The target is ribosomal protein S6 from Prymnesiophyceae, possibly a single domain of it.

Target sequence: MERDLELYEILYLVDPNFSEKELDAKINFYRDFLTQLGSQVMLQNRGKRNLSYSIKGFENATYIQMLYVGNQKLVKNLNLALGRDNTILRHLTTKIRNPPQNIY

Starting nanobody, numbered sequentially along the chain: QVQLQESGGGLVQAGDSLRLSCTTSGSSFIILQSGWFRQAPGEEREFGASIDFFGIIKYADSVKGRFTISRDNAKNTVYLQMNSLKAEDTAVYYCAALVATMSSGIRFIKYWGQGTQVTVSS

Modelled complex:
Amino acid sequence: MERDLELYEILYLVDPNFSEKELDAKINFYRDFLTQLGSQVMLQNRGKRNLSYSIKGFENATYIQMLYVGNQKLVKNLNLALGRDNTILRHLTTKIRNPPQNIY
Amino acid sequence: QVQLQESGGGLVQAGDSLRLSCTTSGSSFIILQSGWFRQAPGEEREFGASIDFFGIIKYADSVKGRFTISRDNAKNTVYLQMNSLKAEDTAVYYCAALVATMSSGIRFIKYWGQGTQVTVSS
Repeated sequence: MERDLELYEILYLVDPNFSEKELDAKINFYRDFLTQLGSQVMLQNRGKRNLSYSIKGFENATYIQMLYVGNQKLVKNLNLALGRDNTILRHLTTKIRNPPQNIY
Repeated sequence: QVQLQESGGGLVQAGDSLRLSCTTSGSSFIILQSGWFRQAPGEEREFGASIDFFGIIKYADSVKGRFTISRDNAKNTVYLQMNSLKAEDTAVYYCAALVATMSSGIRFIKYWGQGTQVTVSS
């Protein structure tokens, strides 16, 4: 029985005042959160961008995008971890519709 | 940009073994599934073997029991061990990878290697 592949996109907004080193540590923490649970992750730092409204007193944020293989349990656990992290201003997960299930 | 590079092809005698390798390189991709296809002269490219993200393997009937697909995720490399080779296995062998990318949107692309010739003499 084949398992269907499920892909999820998460966008999370990080405190824009992090140094490069602090930002890298944060990014690696959440990447490792996923990979240690068996996921494969692609990540893109979209850079600092202005917010359309202030969030926690910030007028901009560093936008991090990850695409990962997962399931509803992994999504829930990641979202809980991000929600408890005071340096994460916002996060949004989207399930990817109809990813291809075979190469042939 | 993703690139696939095959190696390990050559000329062998019927009954011999060969191992093909396919290394995937590039930036910003997730490999969802990998596979080996082959194309004999004058014929359509045909499926040989695949391995999906979860390690589930499928073979074409013509190669079952003789060929084994495997992978080394640390090296981004997929292998095809070909045993008990026959003249009818003569073909150009192509690796393929079904990949997710994130450039200006999430997209799914099948990439192909350049092919490696396998020739089995009687």

All structures and outcomes here are computed rather than measured, with each predicted complex scored at its binding interface.

## Variant 1: K110E

The binder's K110, in CDR3, rests against target I103 and hydrogen-bonds to its backbone. With glutamate in its place, the variant is far inferior by the score to the starting design, which remains the incumbent. No reliable pose emerges. A plausible reason is that a carboxylate cannot donate a hydrogen bond to the target's backbone as lysine can.

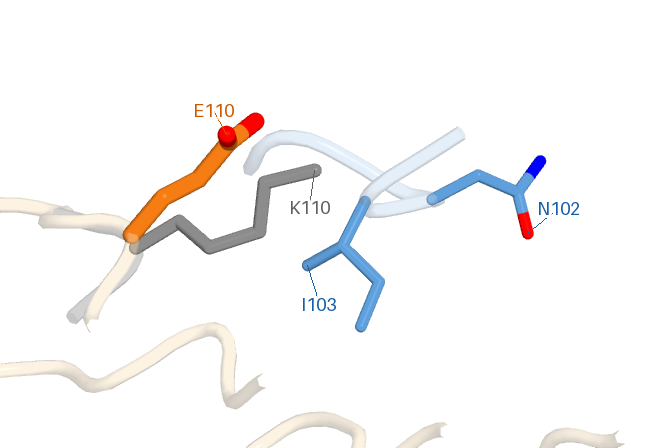
K110E beside target N102 and I103, with the old side chain in gray, the new one in orange and the target's residues in blue. These views use one predicted model apiece and draw its polar contacts as dashes; some don't hold up in repeat predictions, and the text doesn't count them.

## Variant 2: I31V and G35S

Both changes lie in CDR1, where I31 makes a backbone hydrogen bond with target Q40 and G35 only grazes target I103. By the score, the pair is inferior by a wide margin, and the complex cannot be modelled with confidence. Serine may crowd a spot suited to glycine, but the effects of the two changes cannot be separated.

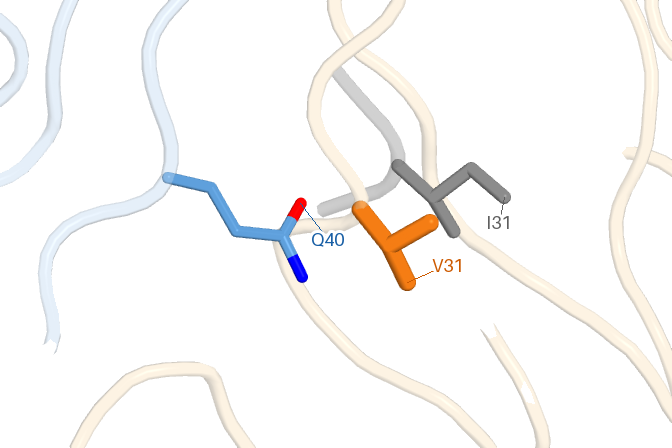
I31V with target Q40.

## Variant 3: A100V

A100 in CDR3 just reaches target L7, M42 and L67. The valine variant is superior by the score and becomes the incumbent. V100 packs against all three residues, so its two extra methyl groups probably fill space that alanine leaves open on this hydrophobic face of the target's sheet.

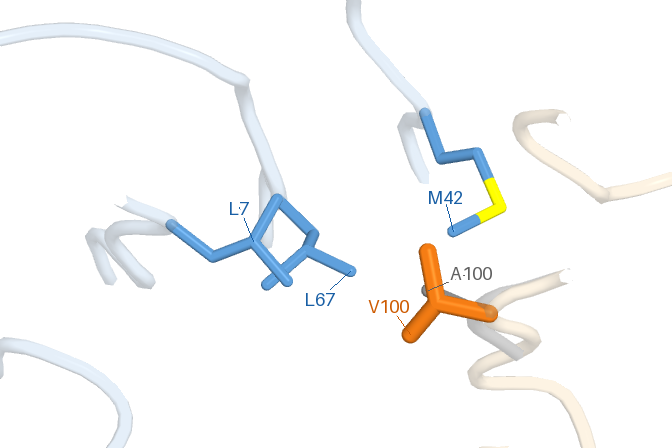
A100V with target L7, M42 and L67.

## Variant 4: F108Y

The ring of F108, in CDR3, lies against target L7, I96, P99 and P100. Adding a hydroxyl makes the design much inferior by the score. Y108 keeps the two prolines but loses L7 and I96, while framework F37 gains target Y104. In this incumbent, the polar tip may keep the ring from settling against the two aliphatic side chains.

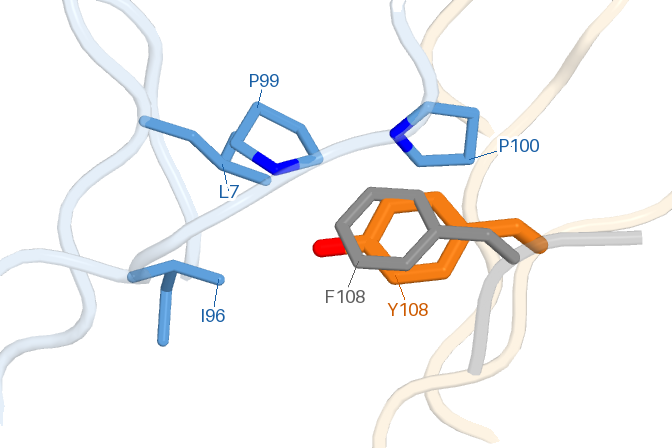
F108Y with target L7, I96, P99 and P100.

## Variant 5: I106L

This change moves a branch point in CDR3 residue I106, which contacts target E9 and L67. The result is far inferior to the incumbent by the score. L106 holds L67 and trades E9 for I96, and the binder's F54 picks up target V69. These contacts do not explain so large a drop, though isoleucine's shape may help set the loop.

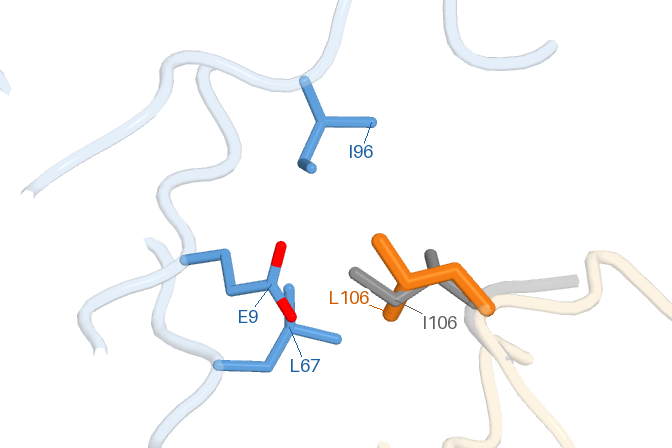
I106L with target E9, L67 and I96.

## Variant 6: S34Q and L98E

S34 in CDR1 brushes target I103, and L98 in CDR3 sits against target P100. Changed together, they give a design that is greatly inferior by the score, with no dependable pose. One change adds bulk and the other puts a charge on a nonpolar contact, so either or both could be responsible.

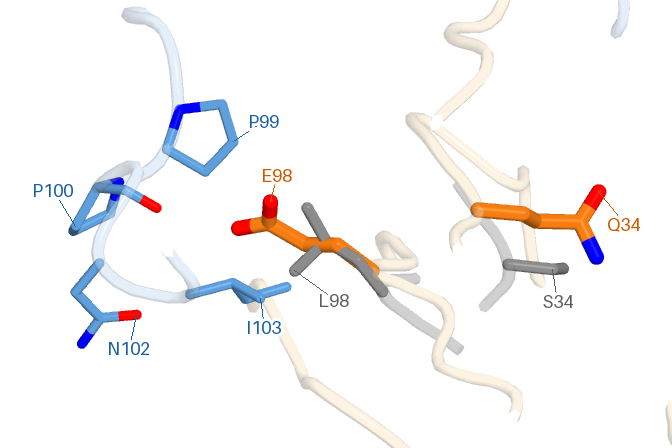
L98E and S34Q with target P99, P100, N102 and I103.

## Variant 7: K110Q

Here a neutral amide replaces the binder's K110, which hydrogen-bonds to the backbone of target I103. The variant is level with the incumbent by the score and is not kept. Q110 packs on I103 and Y104, and its hydrogen bond moves to the Y104 backbone. Target Y104 also leaves framework F47 for F37 and W112. Taken with K110E, this suggests that the position needs a hydrogen-bond donor more than a positive charge.

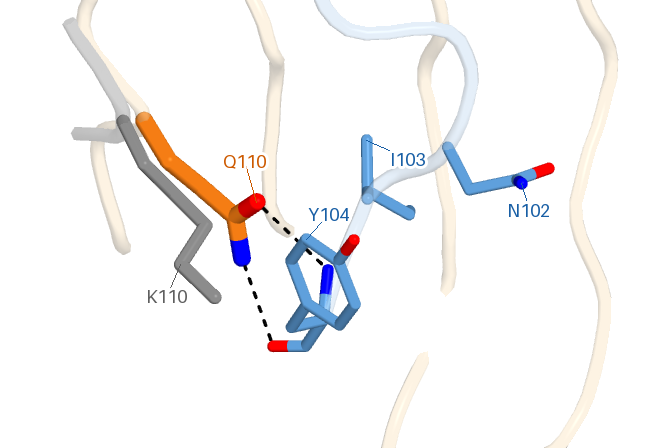
K110Q with target N102, I103 and Y104.

## Variant 8: S34A

Alanine removes the hydroxyl from the binder's S34, a residue at the fringe of target I103. By the score, the variant is markedly inferior. A34 makes the same faint contact, and framework F37 gains target Y104, neither of which accounts for the loss. The hydroxyl may instead support the nanobody's own structure.

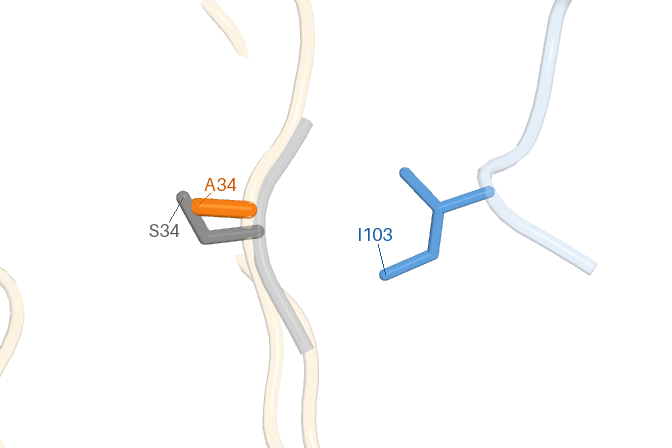
S34A with target I103.

## Variant 9: L98P

The binder's L98, which lies against target P100, becomes proline. This design is far inferior by the score and yields no trustworthy pose. Proline shortens the side chain's reach and removes a backbone NH, so it may both forfeit the contact and distort the base of CDR3.

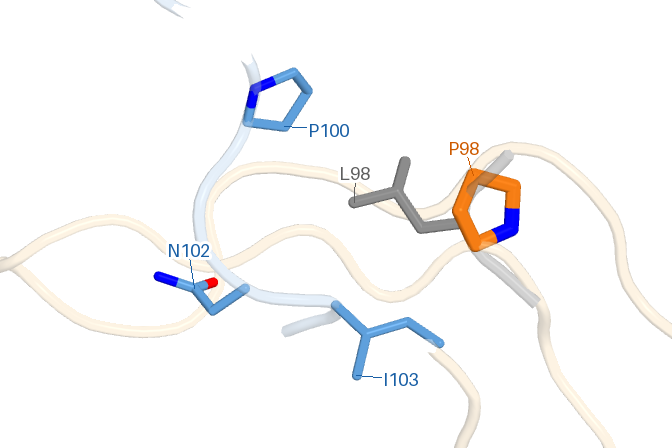
L98P with target P100, N102 and I103, the variant laid onto the earlier design's pose.

## Variant 10: S34K

A long, charged side chain replaces the binder's S34 and its light touch on target I103. The score shows the variant to be inferior by a large margin. The pose shifts and K34 finds no stable partner. The binder's L32 and F53 both lose target L5, and I106 loses target L67. Since smaller and larger replacements both fare badly, serine's size and hydroxyl may be needed together.

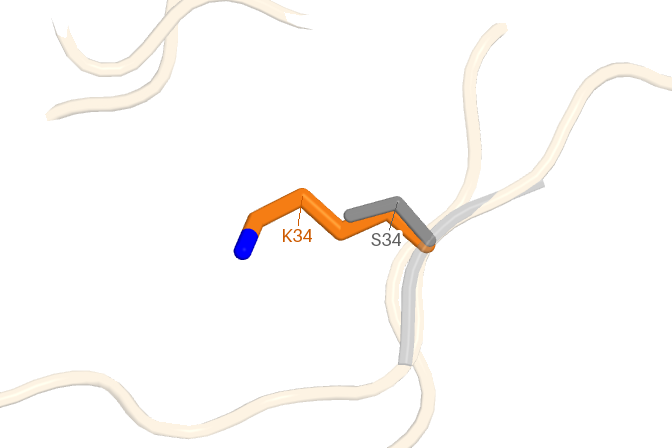
S34K, with the old binder laid onto the new pose and no target residue near enough to be drawn.

## Variant 11: F54L

F54 in CDR2 packs against target R3 and L5. With leucine there, the design is inferior by the score. L54 retains L5 but no longer reaches R3.

Contacts also move elsewhere. Binder I30 gains target L67, I31 regains its backbone hydrogen bond to target Q40, and F53 exchanges target Q40 for E6. Binder L32 loses target L5, and F108 loses target I96. Leucine probably covers less of this partly charged patch while offering nothing polar in return.

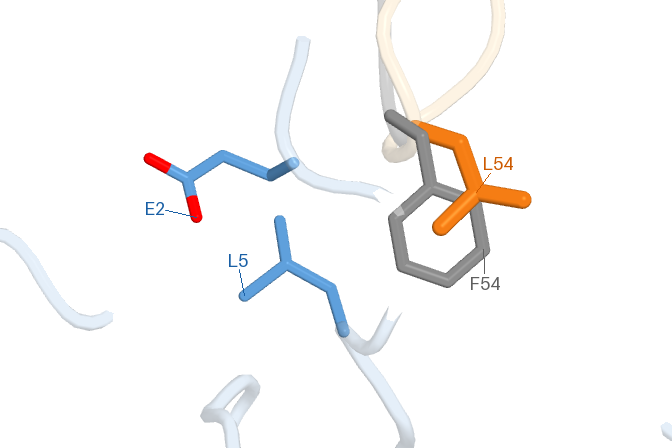
F54L with target E2 and L5, the old binder laid onto the new pose.

## Variant 12: F54R

Arginine now replaces the binder's F54 against target R3 and L5. This variant is superior by the score and takes over as the incumbent, carrying A100V with it. R54 keeps both packing contacts, hydrogen-bonds to the L5 backbone and forms a salt bridge with target E6.

Binder I30 gains target L67 and Y68, and I31 recovers its bond to target Q40. Binder L32, F53 and F108 lose target L5, Q40 and I96, respectively. Most of these shifts also accompany leucine, so the likelier source of the gain is arginine itself, whose long stem packs while its charged tip finds polar partners.

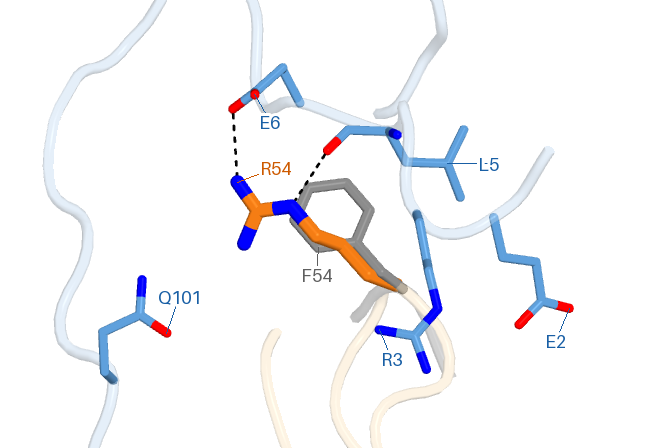
F54R with target E2, R3, L5, E6 and Q101, the old binder laid onto the new pose.

## Variant 13: F108Y

Tyrosine is tried in the new incumbent, where the binder's F108 packs only on target P99 and P100. By the score the two designs are about equal, and the incumbent stays. Y108 holds both prolines, and binder I106 gains target I96. The hydroxyl probably costs less than in variant 4 because the ring no longer has contacts with L7 and I96 to lose.

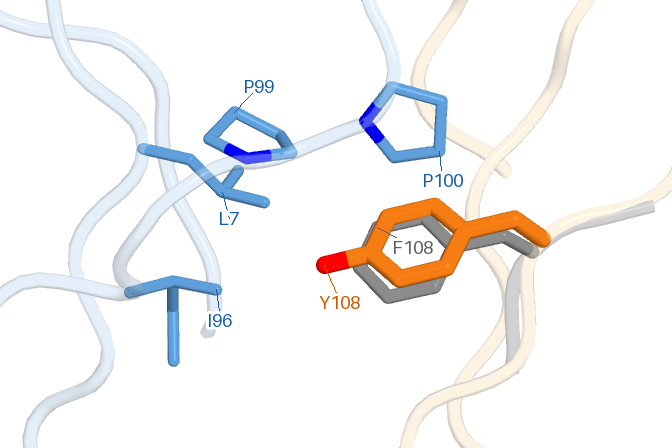
F108Y with target L7, I96, P99 and P100.

## Variant 14: M102F

M102 in CDR3 spreads across target M42, L43, Q44, Q65 and L67. Phenylalanine is neither superior nor inferior by the score, and the change is set aside. F102 covers the same residues, while binder V100 loses target L7. This stretch of sheet seems to accept either a flexible or an aromatic hydrophobic side chain.

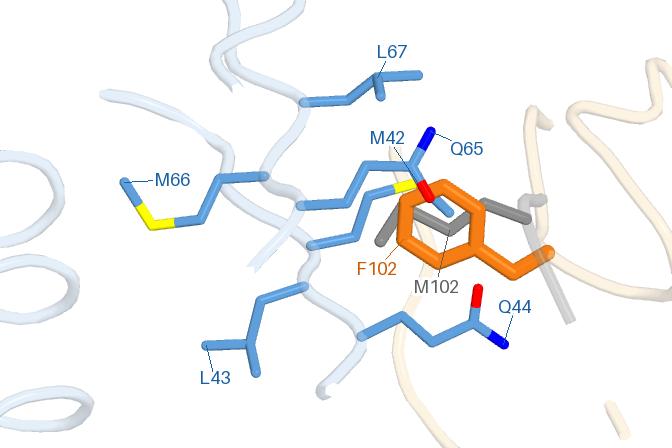
M102F with target M42, L43, Q44, Q65, M66 and L67.

## Variant 15: I31D

Aspartate replaces I31 in CDR1, the residue with a backbone hydrogen bond to target Q40. The variant proves inferior by the score. D31 preserves that bond, so the contacts leave the loss unexplained. Isoleucine's hydrophobic bulk may help hold CDR1 in shape.

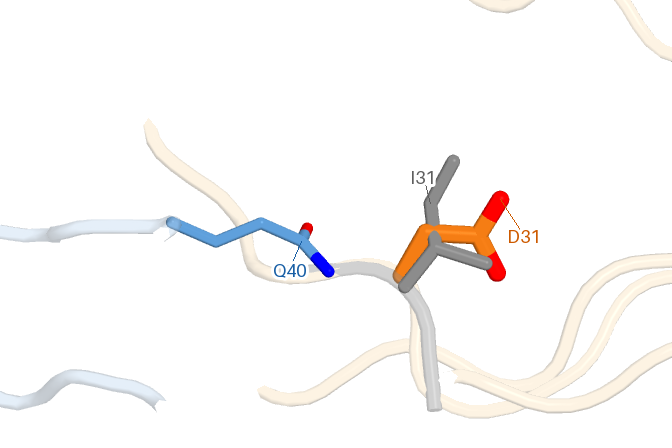
I31D with target Q40.

## Variant 16: Q33A and M102F

Q33 in CDR1 packs on target I103 and hydrogen-bonds to the backbone of target Q101 and I103. The binder's M102 lies across target M42, L43, Q44, Q65 and L67. The double variant is superior by the score, and both changes enter the incumbent.

A33 gives up the hydrogen bonds but still packs on I103. F102 keeps methionine's partners, and binder V100 again loses target L7. Binder L32 now reaches target P100, and F53 reaches target P99 and Q101. Because M102F alone makes no difference, the gain points to Q33A, either by itself or in combination. The smaller side chain may let the target's C-terminal tail settle closer to CDR1 and CDR2.

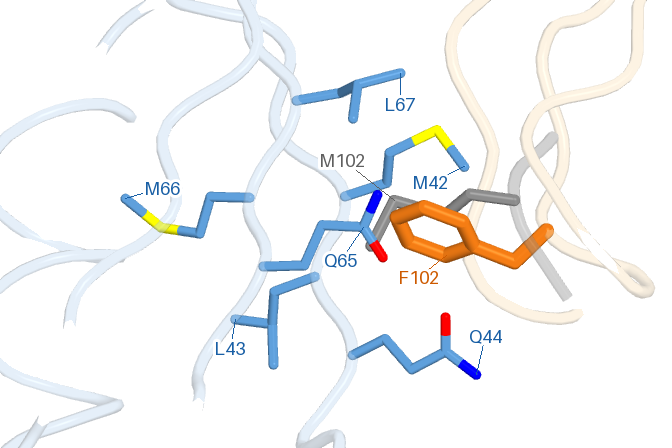
M102F with target M42, L43, Q44, Q65, M66 and L67.

## Variant 17: F108Y

In this incumbent, the binder's F108 packs on target P100 alone. The tyrosine variant is comparable by the score, so phenylalanine stays. Y108 makes the same contact, consistent with a hydroxyl being tolerated when the ring rests only on proline.

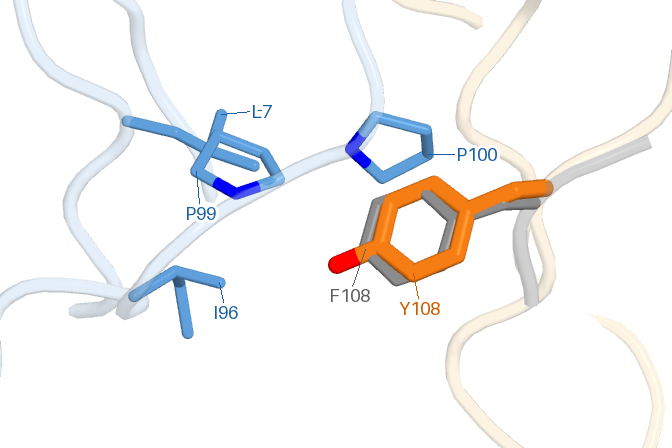
F108Y with target L7, I96, P99 and P100.

## The resulting design

The best design is variant 16, which combines Q33A, F54R, A100V and M102F. It is far superior to the start by the score, and its interface is predicted with confidence.

Final sequence: QVQLQESGGGLVQAGDSLRLSCTTSGSSFIILASGWFRQAPGEEREFGASIDFRGIIKYADSVKGRFTISRDNAKNTVYLQMNSLKAEDTAVYYCAALVVTFSSGIRFIKYWGQGTQVTVSS

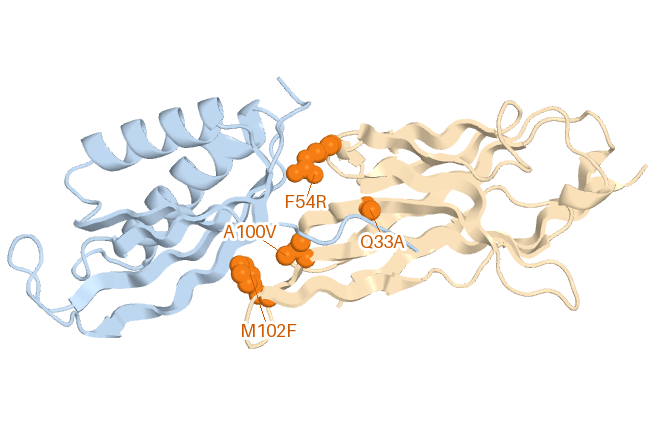
The whole final complex, with the target in pale blue, the binder in pale orange and the side chains that differ from the start as orange spheres.

## What the predictions favor

On the target's sheet around M42 and L67, the predictions favor hydrophobic side chains from the binder: I30, valine rather than alanine at 100, methionine or phenylalanine at 102, and isoleucine rather than leucine at 106. Beside them, binder I31 anchors to target Q40 through a backbone hydrogen bond.

Near target L5 and E6, they favor a mix of packing and polar contacts. Binder F53 supplies an aromatic ring, while R54 packs, pairs with the acid and bonds to the backbone. In the final model, R54 and binder D52 also hydrogen-bond to target Q101.

The target's tail, from P99 to Y104, lies against a largely nonpolar surface formed by binder L32, A33, F37, F47, F53, A96, L98 and F108. Here the predictions favor a small residue at 33, at least alongside F102, and a hydrogen-bond donor such as lysine or glutamine at 110.

The binder changes they disfavor are an acid at 31 or 110, leucine at 54, proline at 98 and every tested replacement of S34, despite its faint contact with the target. Tyrosine at 108 brings no predicted gain, and it is costly in the design where the ring packs against target L7 and I96.